Nanobody design against NADH-quinone oxidoreductase

The nanobody covers a patch of Chloroflexota bacterium NADH-quinone oxidoreductase made of an N-terminal helix, a short loop and the adjoining strands. All structures and outcomes here are computed predictions, untested by experiment.

Target sequence: MDVAAVVQALQAAFPDCDVAARAVSIDDTFVTLPVGALRTAIELLHERFDLYHLSTITGIDTGEAVEILYHFWDRRGLTLRIVLPYDALHVASVTDLIPGAAFYEREIIEMLDVMVEGHPDPRPMLLPDDWDEGAPLRKQTEAV

Starting nanobody, numbered sequentially along the chain: EVQLVESGGGLVQAGGSLRLSCVASGIDLSGNANAWYRQPPGNERDWVATIFLDTTTYADSVKGRFTVSRDNAKNTLYLQMNSLEPEDTATYYCWDSWKRIWGQGTLVTVSS

In silico complex, binder last:
Amino acid sequence: MDVAAVVQALQAAFPDCDVAARAVSIDDTFVTLPVGALRTAIELLHERFDLYHLSTITGIDTGEAVEILYHFWDRRGLTLRIVLPYDALHVASVTDLIPGAAFYEREIIEMLDVMVEGHPDPRPMLLPDDWDEGAPLRKQTEAV
Amino acid sequence: EVQLVESGGGLVQAGGSLRLSCVASGIDLSGNANAWYRQPPGNERDWVATIFLDTTTYADSVKGRFTVSRDNAKNTLYLQMNSLEPEDTATYYCWDSWKRIWGQGTLVTVSS
Repeated sequence: MDVAAVVQALQAAFPDCDVAARAVSIDDTFVTLPVGALRTAIELLHERFDLYHLSTITGIDTGEAVEILYHFWDRRGLTLRIVLPYDALHVASVTDLIPGAAFYEREIIEMLDVMVEGHPDPRPMLLPDDWDEGAPLRKQTEAV
Repeated sequence: EVQLVESGGGLVQAGGSLRLSCVASGIDLSGNANAWYRQPPGNERDWVATIFLDTTTYADSVKGRFTVSRDNAKNTLYLQMNSLEPEDTATYYCWDSWKRIWGQGTLVTVSS
């Protein structure tokens, strides 16, 4: 996979969006996209670059926002980075494009309290049924 | 604290050349996608060229005439502009995609 060509194609596909790119290591490049561009970006990766292998989805509460990272792999990593503000914790499901994503998306819903719109089965799977302490990977906000 | 500062603009006759520089401070340009844009008088900002790692891409209107490069040791982005045409008259801006910051611009005027 030619990472610079992928970055160029994503930037060209979303010219009115601030598509950011950074080589975070020799083997991994992060591309930041608006949440609304996610599904079209995945379609582009599939159709133009044959980049089908989603290794995992990870979520991070940074203390300022929730980041959702879609880790693709073809000899090198290409990670689509979505930044969700705390007042808009939602993203569209990608399970219709990548059926194997369903498990990772359930984890994000459960652990970070993110609404994944159109998920086929959003029920909790990792936490006990009687869990009532909120999403365990969310940072606790201190009073300011 | 994070700054991009363009320089090298000026008045040049058609067919001439200019080299623009963009010096970054408070940010390391290496590893990021960086670009040059231009805004012709009375028009919207147009993409000119992008560099990411060792790959460069160009708008069709400048391909073969302009060259983008970066000196990581000097933390400086360059645009070499050759065979300038009056249609190249614009304020030229450098941009860092990761920090989402613009320089203040440098004016290039190409007279016929």

In CDR1, binder G31 and A33 pair with the target backbone at A23 and A21, while N32 hydrogen-bonds to target R22. In CDR2, F52 lies between the target's helix and strands, with T55 and T57 against the helix. In CDR3, W98 covers the strands and R100 forms a salt bridge with target D18. This design is the first lead.

Mutant 1. With S97->Y, the binder is predicted to grip the target worse. This CDR3 serine rests against target A20 and hydrogen-bonds to the backbone of A21. The mutant has no reliable pose, perhaps because a ring cannot fit so close to the strand.

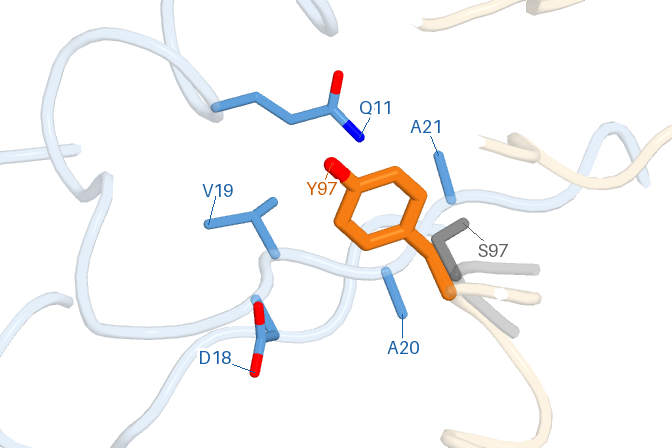
S97->Y near target A20 and A21, with the old side chain gray, the new one orange and target residues blue. Here and below, any dashes link polar atoms that lie close in one sampled model; the description keeps to bonds found in a majority of the models.

Mutant 2. The short version for S97->D: much worse predicted binding. Again the model cannot place the binder reliably. Aspartate is small, but would probably bury a charge against the target strand, and it cannot donate a hydrogen bond as serine can.

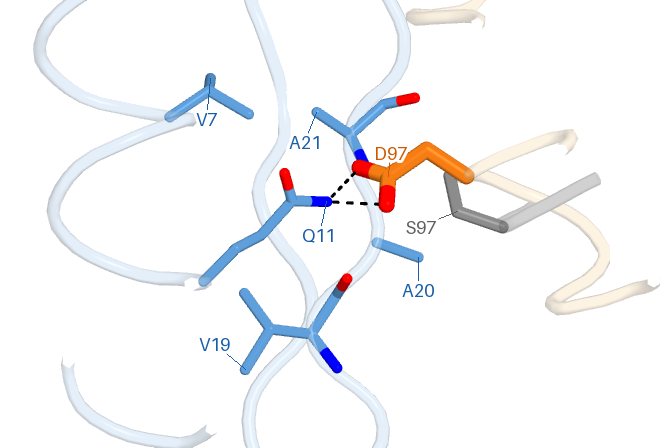
S97->D with target V19, A20 and A21.

Mutant 3. Between the current lead and the A33->K mutant, the better predicted binder is the mutant, by far. Lysine keeps the backbone pairing with target A21 and packs against that residue. It also forms a salt bridge with target D18 and hydrogen bonds to Q11 and the V19 backbone, so its long, positive side chain seems well matched to this oxygen-rich site. Binder W95 gains a hydrogen bond to D18, while R100 largely withdraws from it and F52 loses its packing on target A23. K33 is carried forward.

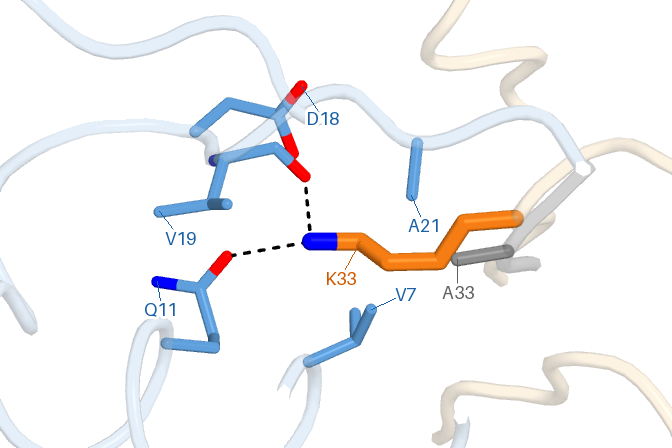
A33->K with target Q11, D18, V19 and A21.

Mutant 4. With G31->Q, the binder is expected to hold the target better. Glycine offers only backbone pairing with target A23. Glutamine keeps this, adds a hydrogen bond to the A23 backbone, and both packs against and hydrogen-bonds to target R22, plausibly securing this end of the strand. Q31 joins the lead.

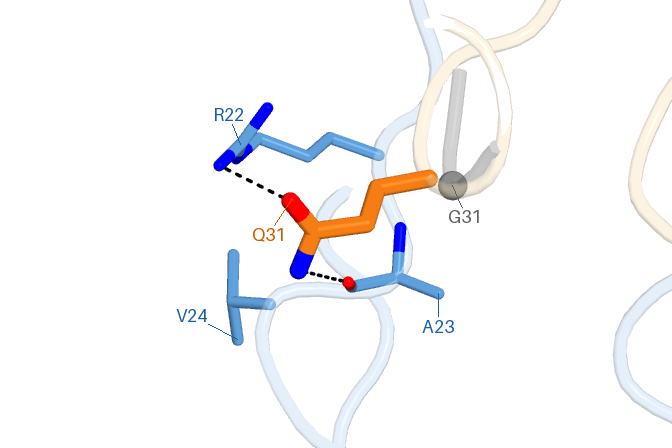
G31->Q beside target R22, A23 and V24.

Mutant 5. In brief, for K33->T: binding is predicted to be much weaker. Only the backbone pairing with target A21 survives at this position, and binder Q31 loses its added contacts too. Threonine is uncharged and presumably too short to reach target Q11 and D18.

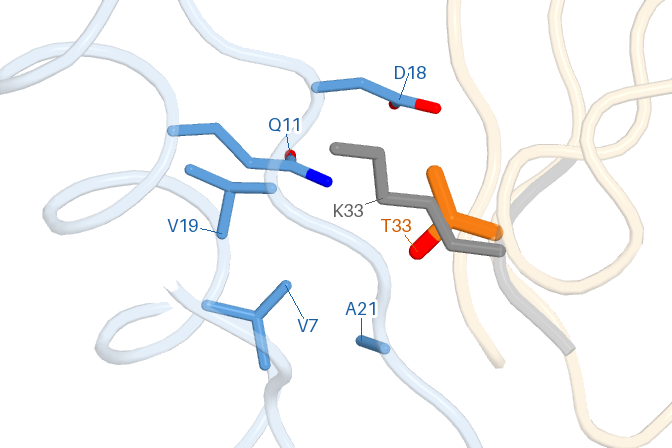
K33->T with target Q11, D18, V19 and A21.

Mutant 6. Of the current lead and the D54->E mutant, neither is predicted to bind better. This CDR2 position makes no lasting target contact with either acid, so the extra length appears irrelevant. D54 stays.

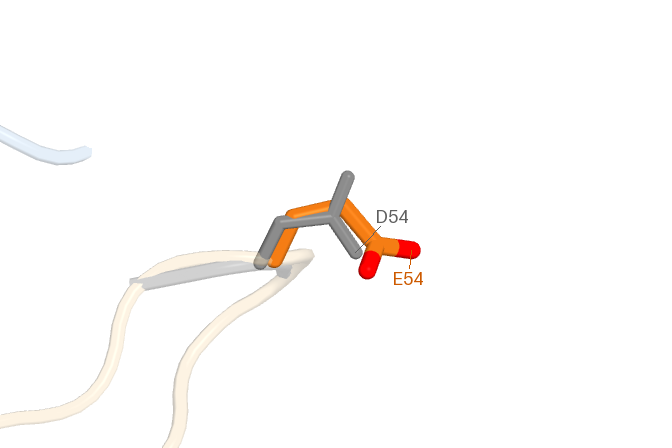
D54->E, with no target residue close enough to draw.

Mutant 7. With N32->G, F52->L and S97->A together, the predicted grip is far worse, and no dependable pose emerges. The replacements remove the amide that bonds to target R22, the ring lying against target A4, V7, A21, R22 and T29, and the hydroxyl beside target A21. Their separate effects are unknown.

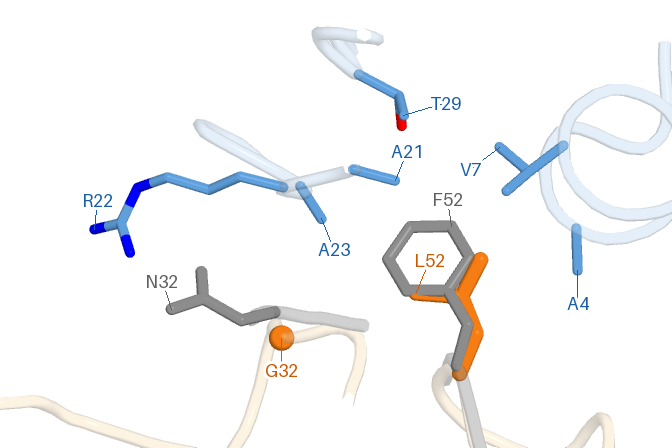
F52->L and N32->G laid onto the earlier design's pose, with target A4, V7, R22 and T29.

Mutant 8. The summary for T55->S: no expected change in binding. Threonine packs against target A4, whereas serine only grazes A4 and Q8. That helix contact seems to contribute little, and the lead keeps T55.

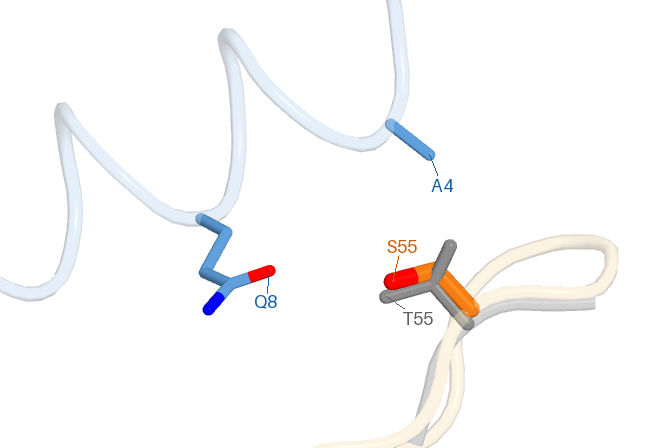
T55->S beside target A4 and Q8.

Mutant 9. Comparing the current lead with the L53->A mutant, the much stronger predicted binder is the lead. The mutant has no reliable pose, although this CDR2 leucine only brushes target V3 and A23. Such light contacts do not explain the result; leucine may support the loop around binder F52.

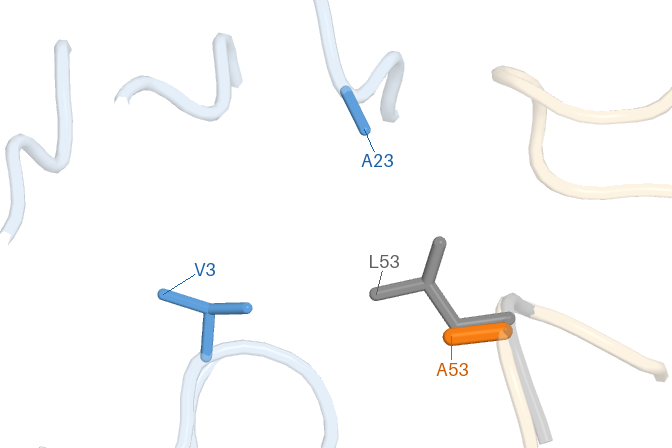
L53->A laid onto the earlier design's pose, with target V3 and A23.

Mutant 10. With N32->D, F52->I and S97->F, the binder is modelled to grip far worse, with no trustworthy pose. Aspartate could suit target R22, but isoleucine gives up the broad ring of binder F52 and phenylalanine may crowd target A20. No single replacement can be blamed.

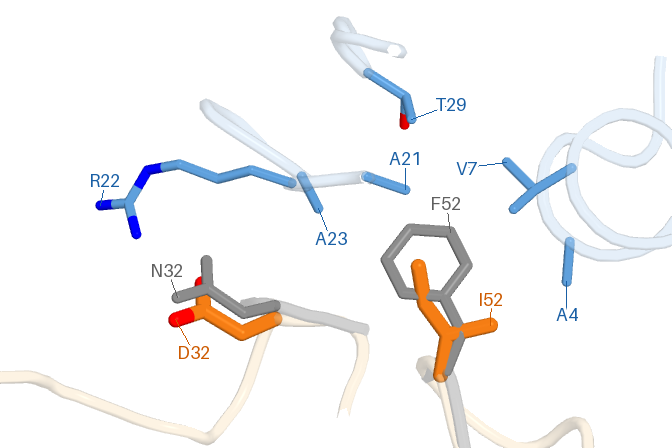
F52->I and N32->D laid onto the earlier design's pose, with target A4, V7, R22 and T29.

Mutant 11. The short version for R100->I: far worse computed binding. In the current lead this CDR3 arginine has only a faint contact with target D18, yet the mutant cannot be placed with confidence. The contacts leave this unexplained, though positive charge near D18 or the loop's shape may matter.

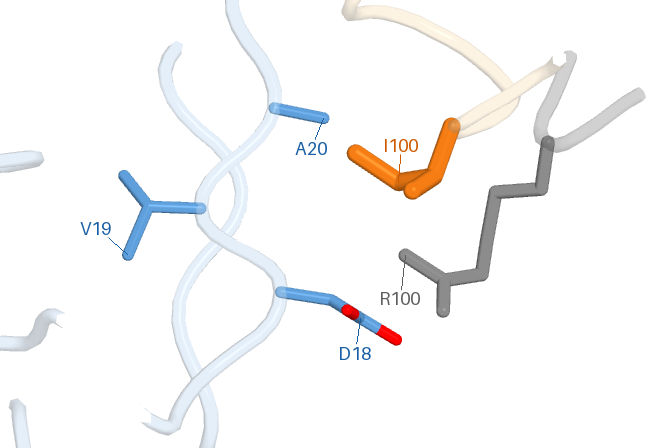
R100->I near target D18, V19 and A20.

Mutant 12. Of the current lead and the L53->Q mutant, the better predicted binder is the lead. Glutamine skims target A4 and A23, and neighboring binder F52 loses its packing against target R22. Together with the alanine result, this suggests that a sizeable hydrophobic residue helps position F52.

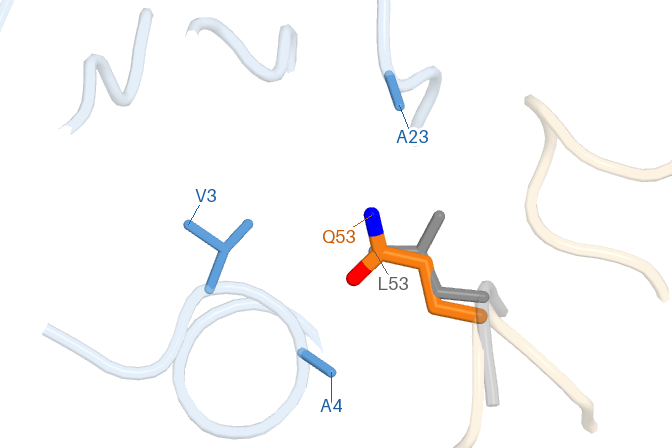
L53->Q with target V3, A4 and A23.

Mutant 13. With S97->I, the binder is expected to grip much worse, and no reliable pose is found. Branched isoleucine has no hydroxyl for the target A21 backbone. As with tyrosine and aspartate, the site appears to want something smaller and uncharged that can hydrogen-bond.

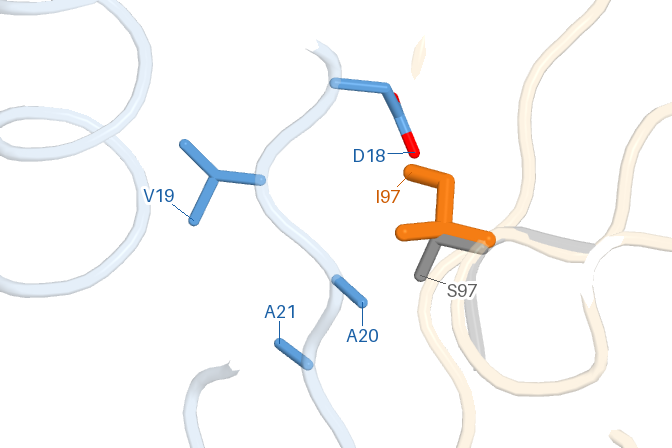
S97->I laid onto the earlier design's pose, with target A20 and A21.

Mutant 14. In brief, for K33->Y: binding is expected to be far weaker. Tyrosine keeps the backbone pairing and packs against target Q11 and A21, and binder W102 picks up target C17. However, the salt bridge and lysine's other hydrogen bonds vanish, and binder W95 leaves target D18. Bulk apparently cannot substitute for a charge with reach.

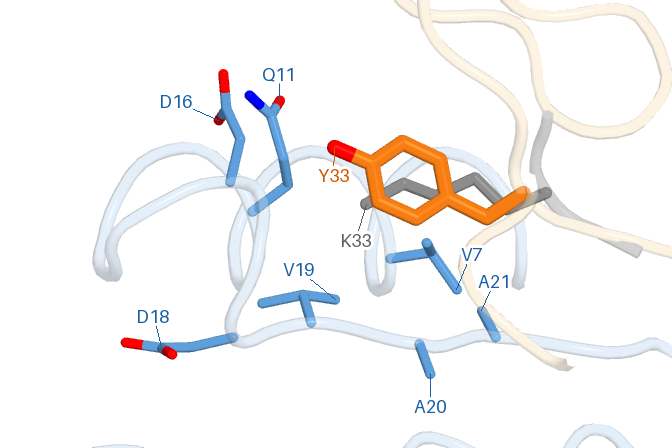
K33->Y with target Q11, D18, V19 and A21.

Mutant 15. Between the current lead and the mutant with L29->I, T57->R and K99->D, the lead is predicted to bind far better. Binder positions 29 and 99 make no stable target contact before or after, and R57 packs against target Q8 as threonine does. The pose shifts and binder Q31 loses its added contacts with target R22 and A23, but which replacement causes this is unclear.

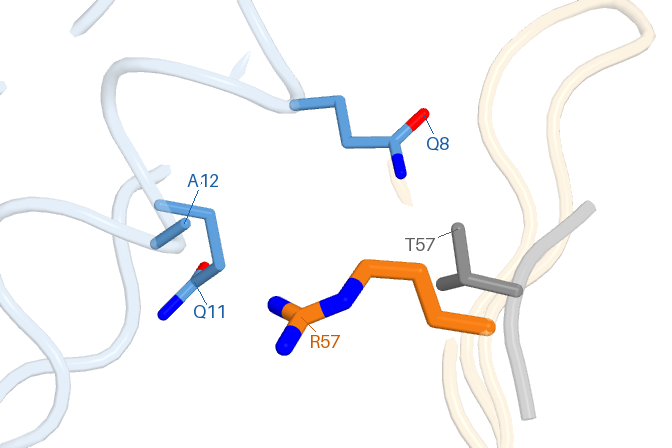
T57->R with target Q8, Q11 and A12.

Mutant 16. With N32->D, T55->S and K99->E, the binder is predicted to grip better. D32 turns a hydrogen bond with target R22 into a salt bridge, and E99 forms another where lysine had no steady contact. Binder Q31 lets go of R22, and S55 only grazes the target helix. Since T55->S alone is neutral, the acids probably account for the gain, though their shares are unknown. All three replacements are carried forward.

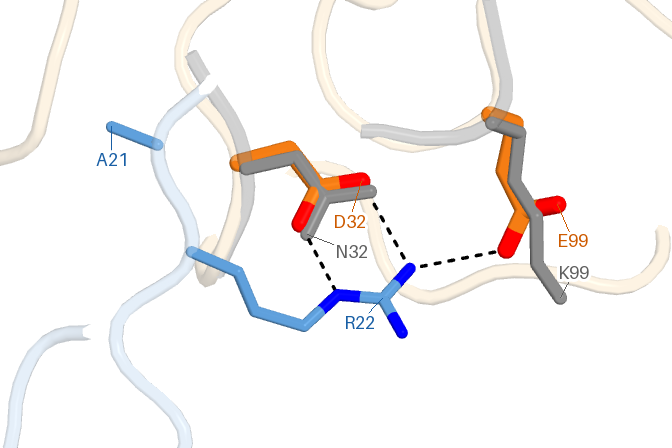
N32->D and K99->E with target A21 and R22.

Mutant 17. The summary for W95->K: predicted binding stays about the same. Both residues pack against target D18, and lysine swaps a hydrogen bond for a salt bridge, while binder Q31 loses its extra bond to the target A23 backbone. With binder K33 already paired to D18, more charge may add little. W95 stays.

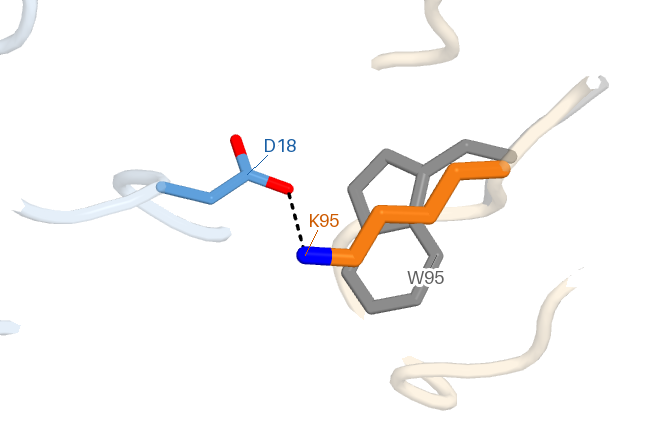
W95->K beside target D18.

The best design overall is mutant 16, carrying G31->Q, N32->D, A33->K, T55->S and K99->E. It has a confidently modelled interface and is predicted to bind far better than the starting nanobody.

Final sequence: EVQLVESGGGLVQAGGSLRLSCVASGIDLSQDKNAWYRQPPGNERDWVATIFLDSTTYADSVKGRFTVSRDNAKNTLYLQMNSLEPEDTATYYCWDSWERIWGQGTLVTVSS

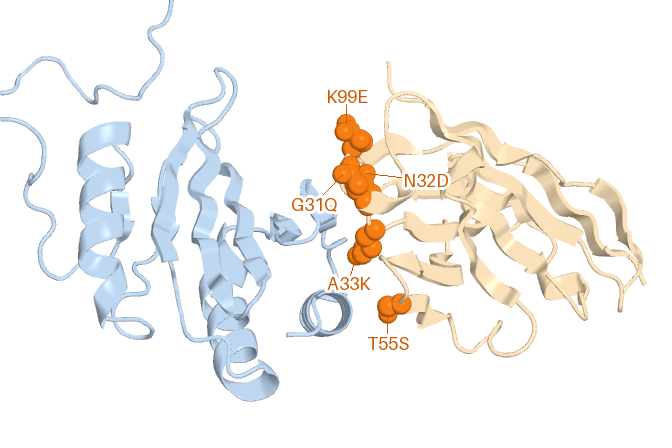
The final complex, with the target pale blue, the binder pale orange and side chains that differ from the start as orange spheres.

For this target, the predictions favor CDR1 backbone pairing with target A21 and A23, flanked by complementary charges. Binder position 33 wants a long, positive side chain reaching target Q11, D18 and the V19 backbone, and glutamine improves on glycine at 31. Acids at binder positions 32 and 99 suit target R22, although they are favored only as a pair, and D32 and D99 each appear in a poorer combination.

The predictions also favor keeping serine at binder position 97, along with L53 and R100 despite their light contacts. Binder F52 and W98 supply broad aromatic packing, though F52 is replaced only in combinations and W98 never. Binder positions 54, 55 and 95 tolerate the replacements tried. The changes to avoid are bulk or negative charge at 97, uncharged residues at 33, small or polar residues at 53, and isoleucine at 100.